The site on this target, the regulatory protein MerR from Planctomycetia, poses a mixed chemical problem. One helix presents a tryptophan and a tyrosine right beside a pair of arginines, and a short strand nearby offers backbone groups for hydrogen bonding. A binder has to cover aromatic surface while finding partners for the positive charges next door. The binder here was a 120-residue nanobody, and a script chose the changes, applying each set to the current lead. All structures and binding effects below were computed, and none were measured.

Target sequence: MTELQNIEERLARIEDVLQSLQLPKKEKYFYSTAEVAERLGLSQWYVRRLCALGEIKAEKHPENGRFLIPAKEVQRIESRRDALK

Starting nanobody: EVQLVESGGGLVQPGGSLRLSCAASGFTISSYGMAWFRQAPGKEREFVAESGGDGRTFYGASVVGRFTMSRDDSKNTVYLQMNSLRAEDTAVYYCAAQSDDSETDEFDYWGQGTLVTVSS

Co-folded model of the target and the binder:
Amino acid sequence: MTELQNIEERLARIEDVLQSLQLPKKEKYFYSTAEVAERLGLSQWYVRRLCALGEIKAEKHPENGRFLIPAKEVQRIESRRDALK
Amino acid sequence: EVQLVESGGGLVQPGGSLRLSCAASGFTISSYGMAWFRQAPGKEREFVAESGGDGRTFYGASVVGRFTMSRDDSKNTVYLQMNSLRAEDTAVYYCAAQSDDSETDEFDYWGQGTLVTVSS
């Protein structure tokens, strides 16, 4: 096992602990663009574009700039799925 | 080596038309969102158009109805048909690419640009 692989494993464990402290429930608080795209049957590119345009209300992760879509926003989008087609 | 090479720029009169091309090498555009941006001297870069692999296309408000973006995946090339050109369309036009599965709104690759001048 390489030094890099060992570091990656330790980082993954830290991330798991941090997530459990913030998200004590099994339910997700945030979804990725990939996860929303899969749920809605849309391309990830389209979901990402909608986030960038503000049509999907998303936050950006402070460290890496990835879109984070709140669970309540996902519920809103699912109720209006045909409008996003 | 990844490259995006724009071509087709030039001098055109107001009301005229011009078609830009962007040939991609080093990757296959079929899994990329492809976009056109433009930048006039002294101004911020402006979004012009973007097309995803899913067939959808978005346009900037300043060009909607006048510009048409298209893709030819078999030639690994995207195009920008510019009609009803105005002096305000004068800019260097850039092609850009972002992987369809990216989780951010940043583009991975940029071309060197092609100059379009609209002048009477």
């Amino acid at each position: 096992m390489t030094e890099l692989q060992n570091i990656e494993e330790r980082l993954a464990r830290i991330e798991d602990v941090l997530q459990s402290l913030q998200l004590p429930k099994k339910e997700k608080y945030f979804y990725s663009t990939a996860e929303v795209a899969e749920r809605l049957g849309l391309s990830q590119w389209y979901v990402r574009r909608l986030c960038a345009l503000g049509e999907i209300k998303a936050e950006k992760h402070p460290e890496n700039g990835r879109f984070l879509i709140p669970a309540k926003e996902v519920q809103r989008i699912e109720s209006r799925r045909d409008a996003l087609k | 080596e990844v490259q995006l090479v724009e071509s087709g720029g030039g001098l055109v009169q107001p009301g005229g038309s011009l078609r830009l091309s962007c040939a991609a090498s080093g990757f296959t555009i079929s899994s990329y969102g492809m976009a056109w941006f433009r930048q006039a001297p002294g101004k911020e870069r402006e979004f012009v158009a973007e097309s995803g692999g899913d067939g959808r296309t978005f346009y900037g408000a300043s060009v909607v109805g006048r510009f048409t973006m298209s893709r030819d995946d078999s030639k690994n090339t995207v195009y920008l048909q510019m009609n009803s050109l105005r002096a305000e369309d004068t800019a260097v036009y850039y092609c850009a690419a972002q992987s369809d599965d990216s989780e951010t709104d940043e583009f991975d690759y940029w071309g060197q640009g092609t100059l379009v001048t609209v002048s009477s």

Numbering runs sequentially along each chain rather than following an antibody scheme. In the starting model, the nanobody's CDR2 lay over target W45 and Y46, while CDR3 ran past target Q44 and R48 to the strand formed by G65, R66 and F67.

In round 1, incorporating R56->E + E103->D was predicted to reduce affinity. Binder R56, in CDR2, had rested against target W45 and Y46. E103, in CDR3, had hydrogen-bonded to target T33 and Q44 and paired its backbone with F67. The variant could not be placed reliably, so it had no new contacts to read. Arginine generally suits aromatic faces better than glutamate does, and aspartate has less reach than glutamate, so either change could have mattered. The starting design remained the current lead.

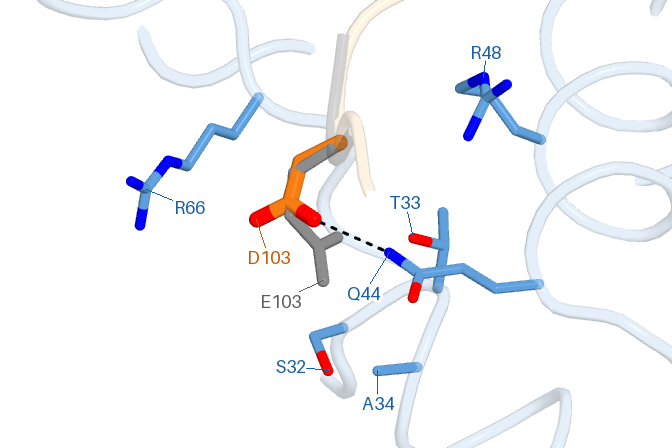
E103->D near target T33, Q44 and R66, with the old side chain in gray, the new one in orange and target residues in blue. Each close-up shows one of several predicted models, with close polar atoms joined by dashes; the text follows the consensus of the predictions, so the two can differ.

With D105->Y in round 2, the nanobody was predicted to grip the target worse. This CDR3 aspartate had formed a salt bridge with target K60 while touching F67. The tyrosine variant had no dependable binding geometry. A large ring may have been hard to accommodate where a compact polar group had sat, and the change was dropped.

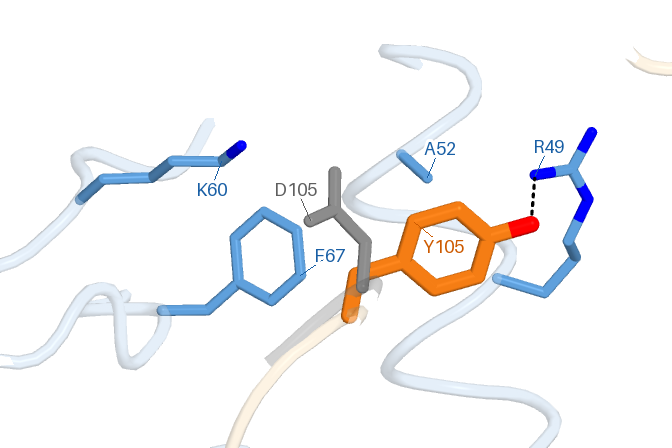
D105->Y beside target R49, A52, K60 and F67.

The bottom line on round 3, F58->P + Q98->L, was improved predicted binding. In CDR2, proline kept the phenylalanine's contacts with target W45, Y46 and R49 but no longer reached L53. In CDR3, leucine gave up the glutamine's hydrogen bond to target R48 while still lying against that side chain.

The neighbors adjusted too. Binder framework residue F47 now met target R49 and L53, and binder E50 traded its hydrogen bond to W45 for a salt bridge with R48. The smaller proline may have let the surfaces settle together differently, though this round could not divide the credit. Both changes went into the current lead.

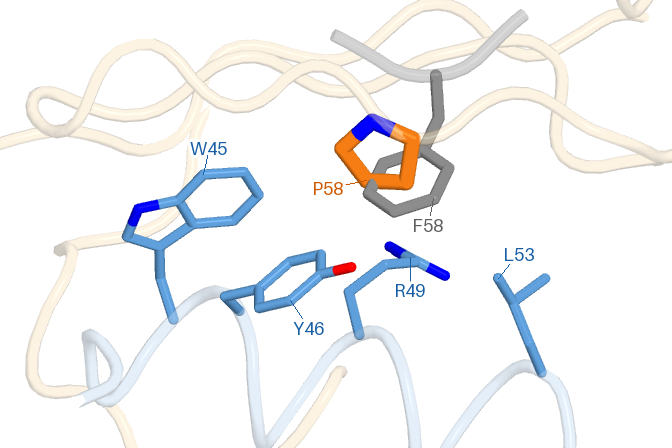
F58->P among target W45, Y46, R49 and L53.

When it came to G55->R + P58->F in round 4, modelled binding got worse. Position 55 in CDR2 made no lasting contact as either glycine or arginine. The restored phenylalanine touched more of the target than proline had, adding L50 and L53, and binder E50 regained its hydrogen bond to W45. However, binder F47 lost target L53, and binder D54 lost a hydrogen bond to W45. The ring may have gained its contacts at its neighbors' expense, or losing glycine may have strained the loop. Neither change was kept.

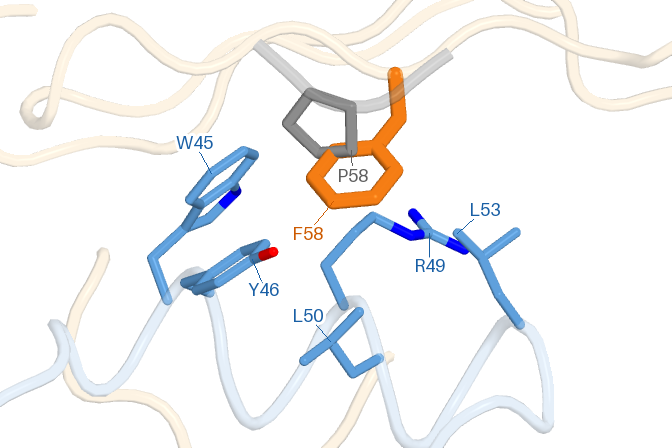
P58->F with target W45, Y46, R49, L50 and L53.

Round 5 brought D105->N + F107->Y, which seemed to help predicted binding. Both positions lie in CDR3. Asparagine gave up the salt bridge to target K60, stayed against F67, and hydrogen-bonded to R48 and R49. Where phenylalanine had only grazed R49, tyrosine also hydrogen-bonded to those arginines, presumably through its added hydroxyl.

Binder S99 and S102 lost their backbone hydrogen bonds to R48, so the arginine had effectively switched partners. Evidently the K60 salt bridge was dispensable in this combination, which makes bulk a likelier explanation than lost charge for round 2. The pair was carried forward, with the individual contributions unresolved.

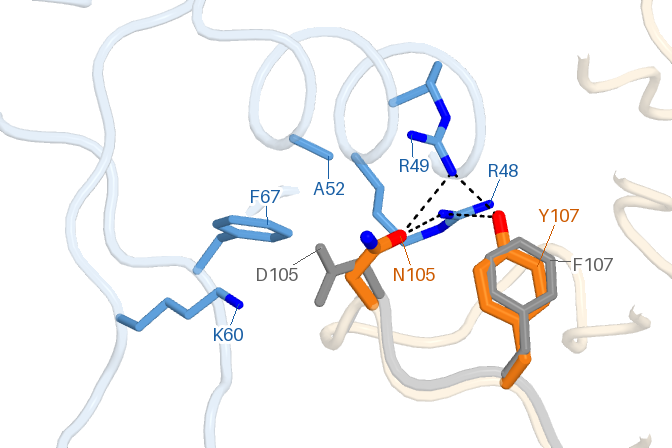
D105->N + F107->Y near target R48, R49, K60 and F67.

The takeaway for round 6, G53->Y + Y107->W, was that computed binding deteriorated sharply. Binder G53, in CDR2, had sat at the very edge of target W45, and Y107 had been bonding to R48 and R49. No trustworthy complex emerged. Tyrosine could have crowded the turn around G53, while tryptophan lacked the hydroxyl suited to the arginines. The current lead stood.

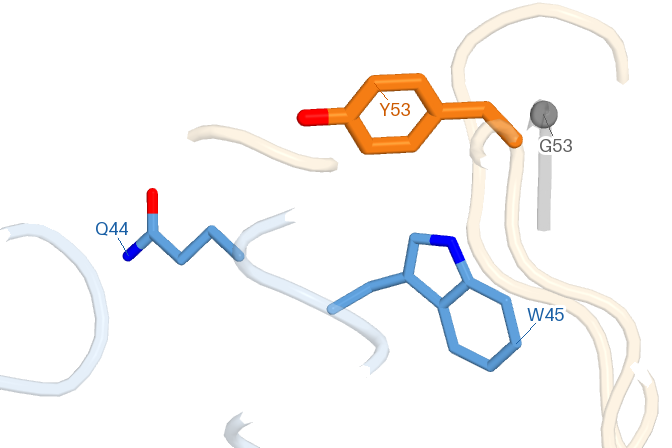
G53->Y overlaid on the earlier design's pose, near target Q44 and W45.

In round 7, incorporating P58->F alone was predicted to reduce affinity by a large margin. Phenylalanine again added target L50 and L53 to the proline's contacts, and binder E50 again picked up a hydrogen bond to W45. Meanwhile, binder D54 lost its bond to W45 and binder Y107 lost its bond to R48.

This isolated the position: in this background the predictions preferred proline, even though it touched less of the target. My inference is that the larger ring shifted the fit enough to disturb polar contacts elsewhere. Proline stayed.

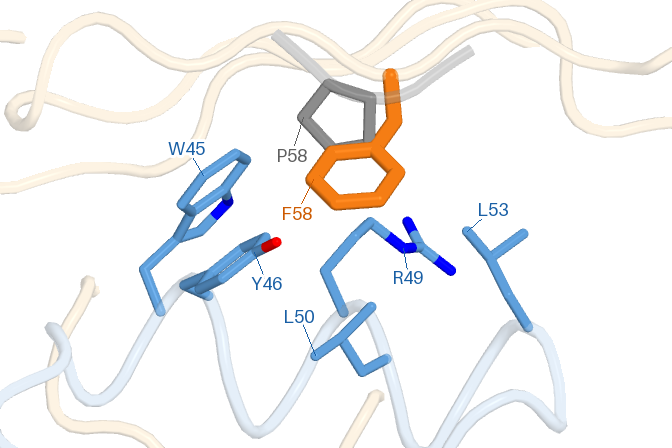
P58->F alongside target W45, Y46, R49, L50 and L53.

With G33->A in round 8, the nanobody was expected to grip the target better. This CDR1 glycine had made no consistent contact, whereas alanine touched target W45. The added methyl probably filled a small gap beside the indole ring, and it may also have steadied the backbone. Binder D100 stopped leaning on W45 and N105 lost its hydrogen bond to R49, but the balance was favorable, and A33 joined the current lead.

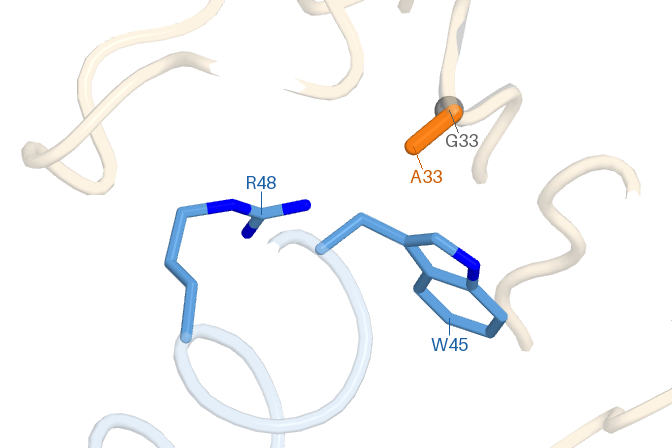
G33->A next to target W45 and R48.

The bottom line on round 9, T104->N + Y107->F, was much poorer predicted binding. Binder T104 had nestled against target G65 and R66, and Y107 had bonded to R48 and R49. The variant's placement was too uncertain to interpret. Phenylalanine removed just the hydroxyl, consistent with that group mattering, but asparagine also removed threonine's branched shape beside the strand. Both changes were discarded.

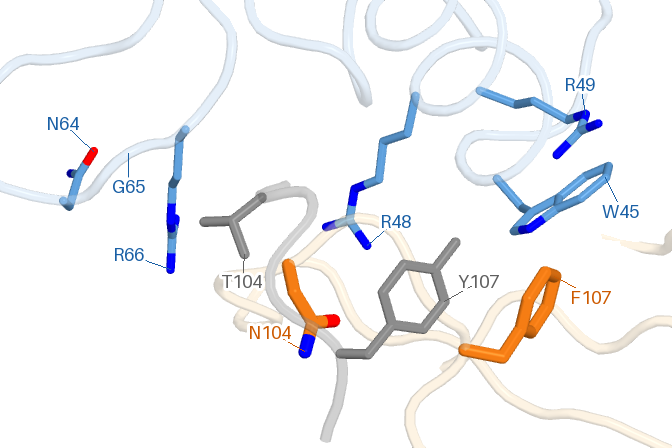
T104->N + Y107->F with target R48, R49, G65 and R66.

When it came to E50->Y + Y107->H in round 10, modelled binding got far worse. Binder E50, at the start of CDR2, had touched target W45 and formed salt bridges with R48 and R49, the same arginines Y107 engaged. The variant found no convincing position on the target. Tyrosine took away the negative charge and histidine shortened the reach from 107, so the arginines plausibly lost support from both directions. The current lead was unchanged.

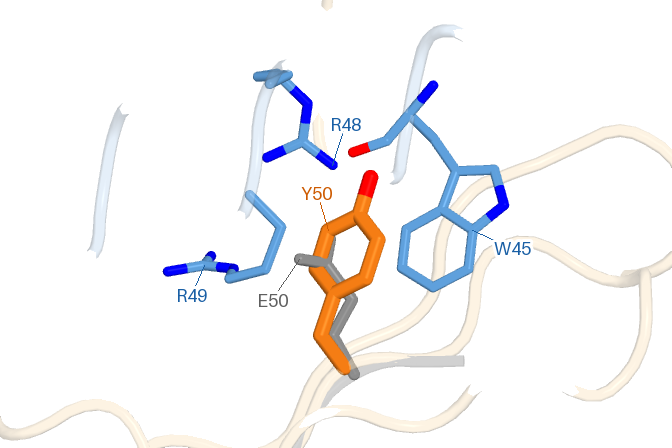
E50->Y overlaid on the earlier design's pose, near target W45, R48 and R49.

Round 11 tried G52->S, which seemed to hurt predicted binding badly. This CDR2 glycine had only brushed target W45, yet serine left the model without a reliable complex. So faint a contact does not explain the loss. There may have been no room for a side chain, or the loop may have needed backbone angles that favor glycine. G52 was retained.

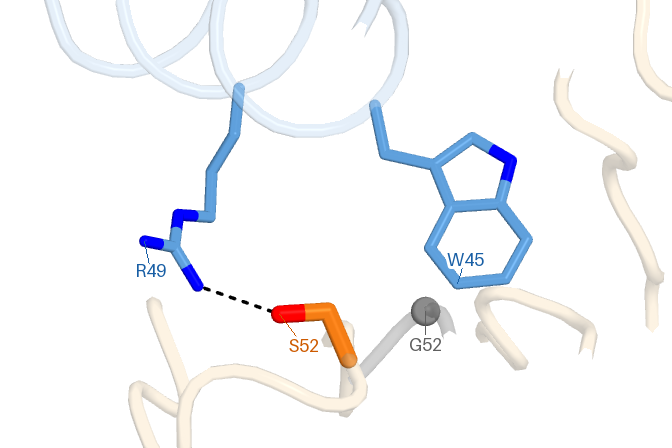
G52->S close to target W45 and R49.

The takeaway for round 12, G52->K + S102->A, was that expected binding deteriorated greatly. Binder G52 had been marginally in touch with target W45, as had CDR3 residue S102 with T33, Q44 and R48. The new contacts could not be established. Since even serine had been poorly tolerated at 52, lysine was the natural suspect, and little could be learned about alanine at 102. Neither change was adopted.

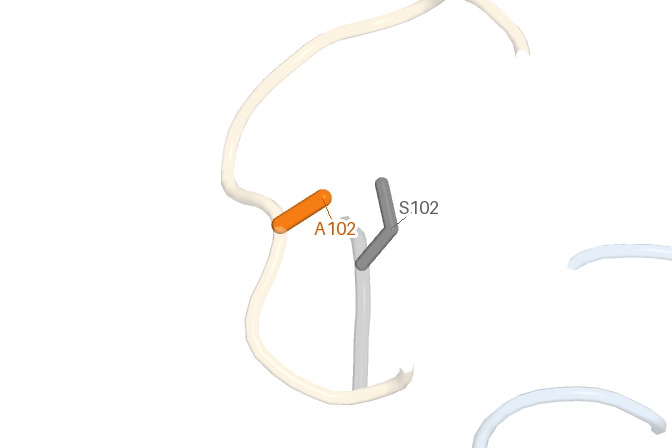
S102->A overlaid on the earlier design's pose, with no target residue near enough to be drawn.

In round 13, incorporating E50->D + Y107->N was predicted to reduce affinity severely. Both changes shortened binder side chains that had reached target R48 and R49, and no credible binding mode resulted. Aspartate preserved the charge and asparagine could still hydrogen-bond, which suggested that suitable groups also needed enough reach. Which shortening mattered more remained open, and the current lead kept E50 and Y107.

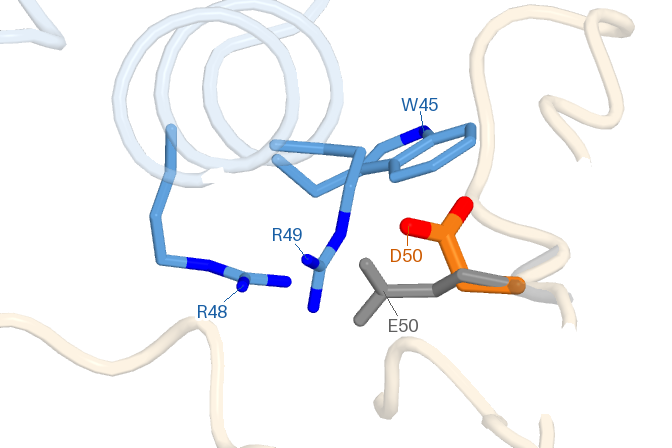
E50->D overlaid on the earlier design's pose, beside target W45, R48 and R49.

With D100->E + E103->D in round 14, the nanobody was predicted to grip the target about the same. Glutamate at 100 kept the backbone hydrogen bond to target W45 and added contact with that residue. Binder E103 had by now formed a salt bridge with target R66. Aspartate lost it, but still touched R66, gained contact with T33 and preserved the backbone pairing with F67.

These CDR3 positions may have tolerated the swaps because their backbone bonds survived, though a gain could also have offset a loss. The result cast some suspicion on R56->E in round 1, albeit in a different background. The current lead stayed as it was.

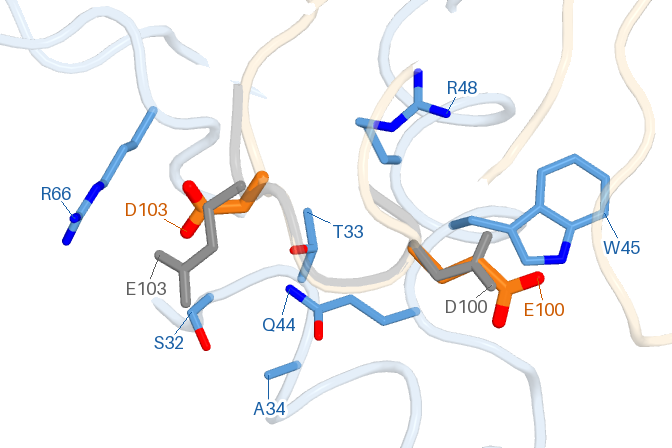
D100->E + E103->D around target T33, Q44, W45 and R66.

The bottom line on round 15, P58->F + L98->N, was far poorer computed binding. Binder P58 had fitted against target W45, Y46 and R49, and L98 against R48. The variant could not be positioned with any certainty. Phenylalanine had already been costly by itself, so this was no proof that 98 required leucine. Both changes were set aside.

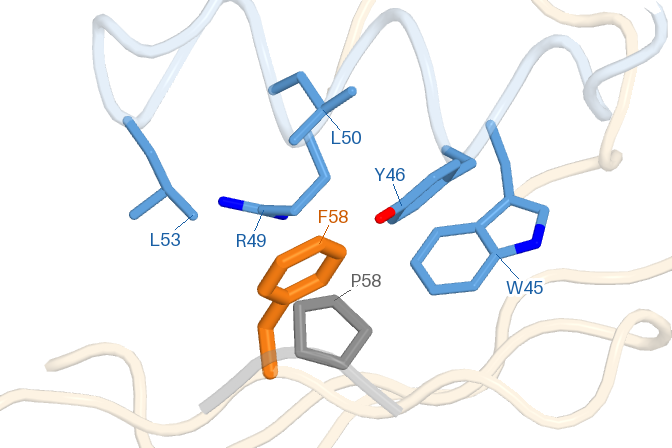
P58->F near target W45, Y46, R49, L50 and L53.

When it came to D101->A + Y107->W in round 16, predicted binding got worse. Alanine at CDR3 position 101 kept the hydrogen bond to target Q44, which came from the backbone. Tryptophan only skimmed R48 and R49, where tyrosine had hydrogen-bonded to them. Binder E50 gained some contact with R49, but D100 lost its backbone bond to W45. The contacts pointed toward position 107, although removing the charge at 101 could have contributed. Neither change was carried forward.

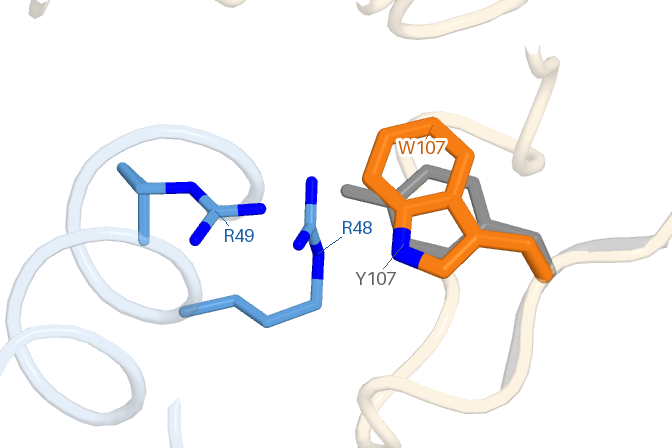
Y107->W facing target R48 and R49.

The best design overall was therefore the one from round 8, carrying G33->A + F58->P + Q98->L + D105->N + F107->Y. It was predicted to bind far better than the starting nanobody, and its interface was modelled with confidence.

Final nanobody: EVQLVESGGGLVQPGGSLRLSCAASGFTISSYAMAWFRQAPGKEREFVAESGGDGRTPYGASVVGRFTMSRDDSKNTVYLQMNSLRAEDTAVYYCAALSDDSETNEYDYWGQGTLVTVSS

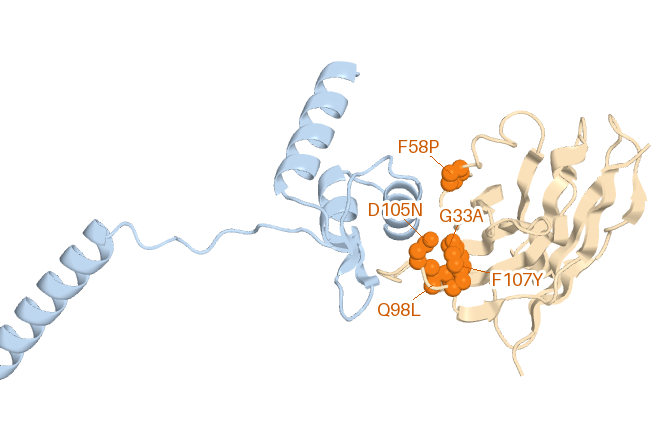
The whole final complex, with the target in pale blue, the binder in pale orange and side chains that differ from the start as orange spheres.

For this target, the predictions favored a close fit around W45 and Y46, built from compact binder residues: alanine at 33, proline at 58 and glycine at 52. Binder D54 supplied hydrogen bonds to target S43 and W45, R56 lay against the aromatic rings, and F47 covered target R49 and L53.

At target R48 and R49, the favored arrangement combined a long acidic side chain at binder position 50 with tyrosine at 107, while N105 bonded to R48 and L98 rested against it. Those four positions were judged only through paired changes, so their individual roles are less certain. The rest of CDR3 held on through backbone bonds from 100, 101 and 103 to target W45, Q44 and F67, with T104 against the strand. Swapping the acids at 100 and 103 together was tolerated.

The predictions argued most directly against a side chain at binder position 52, phenylalanine at 58 and tyrosine at 105. Every variant that replaced E50, G53, R56, T104 or Y107 also fared worse, though always with a second change present. Overall, they favored modest side chains around the target's tryptophan and well-placed oxygen atoms within reach of its arginines.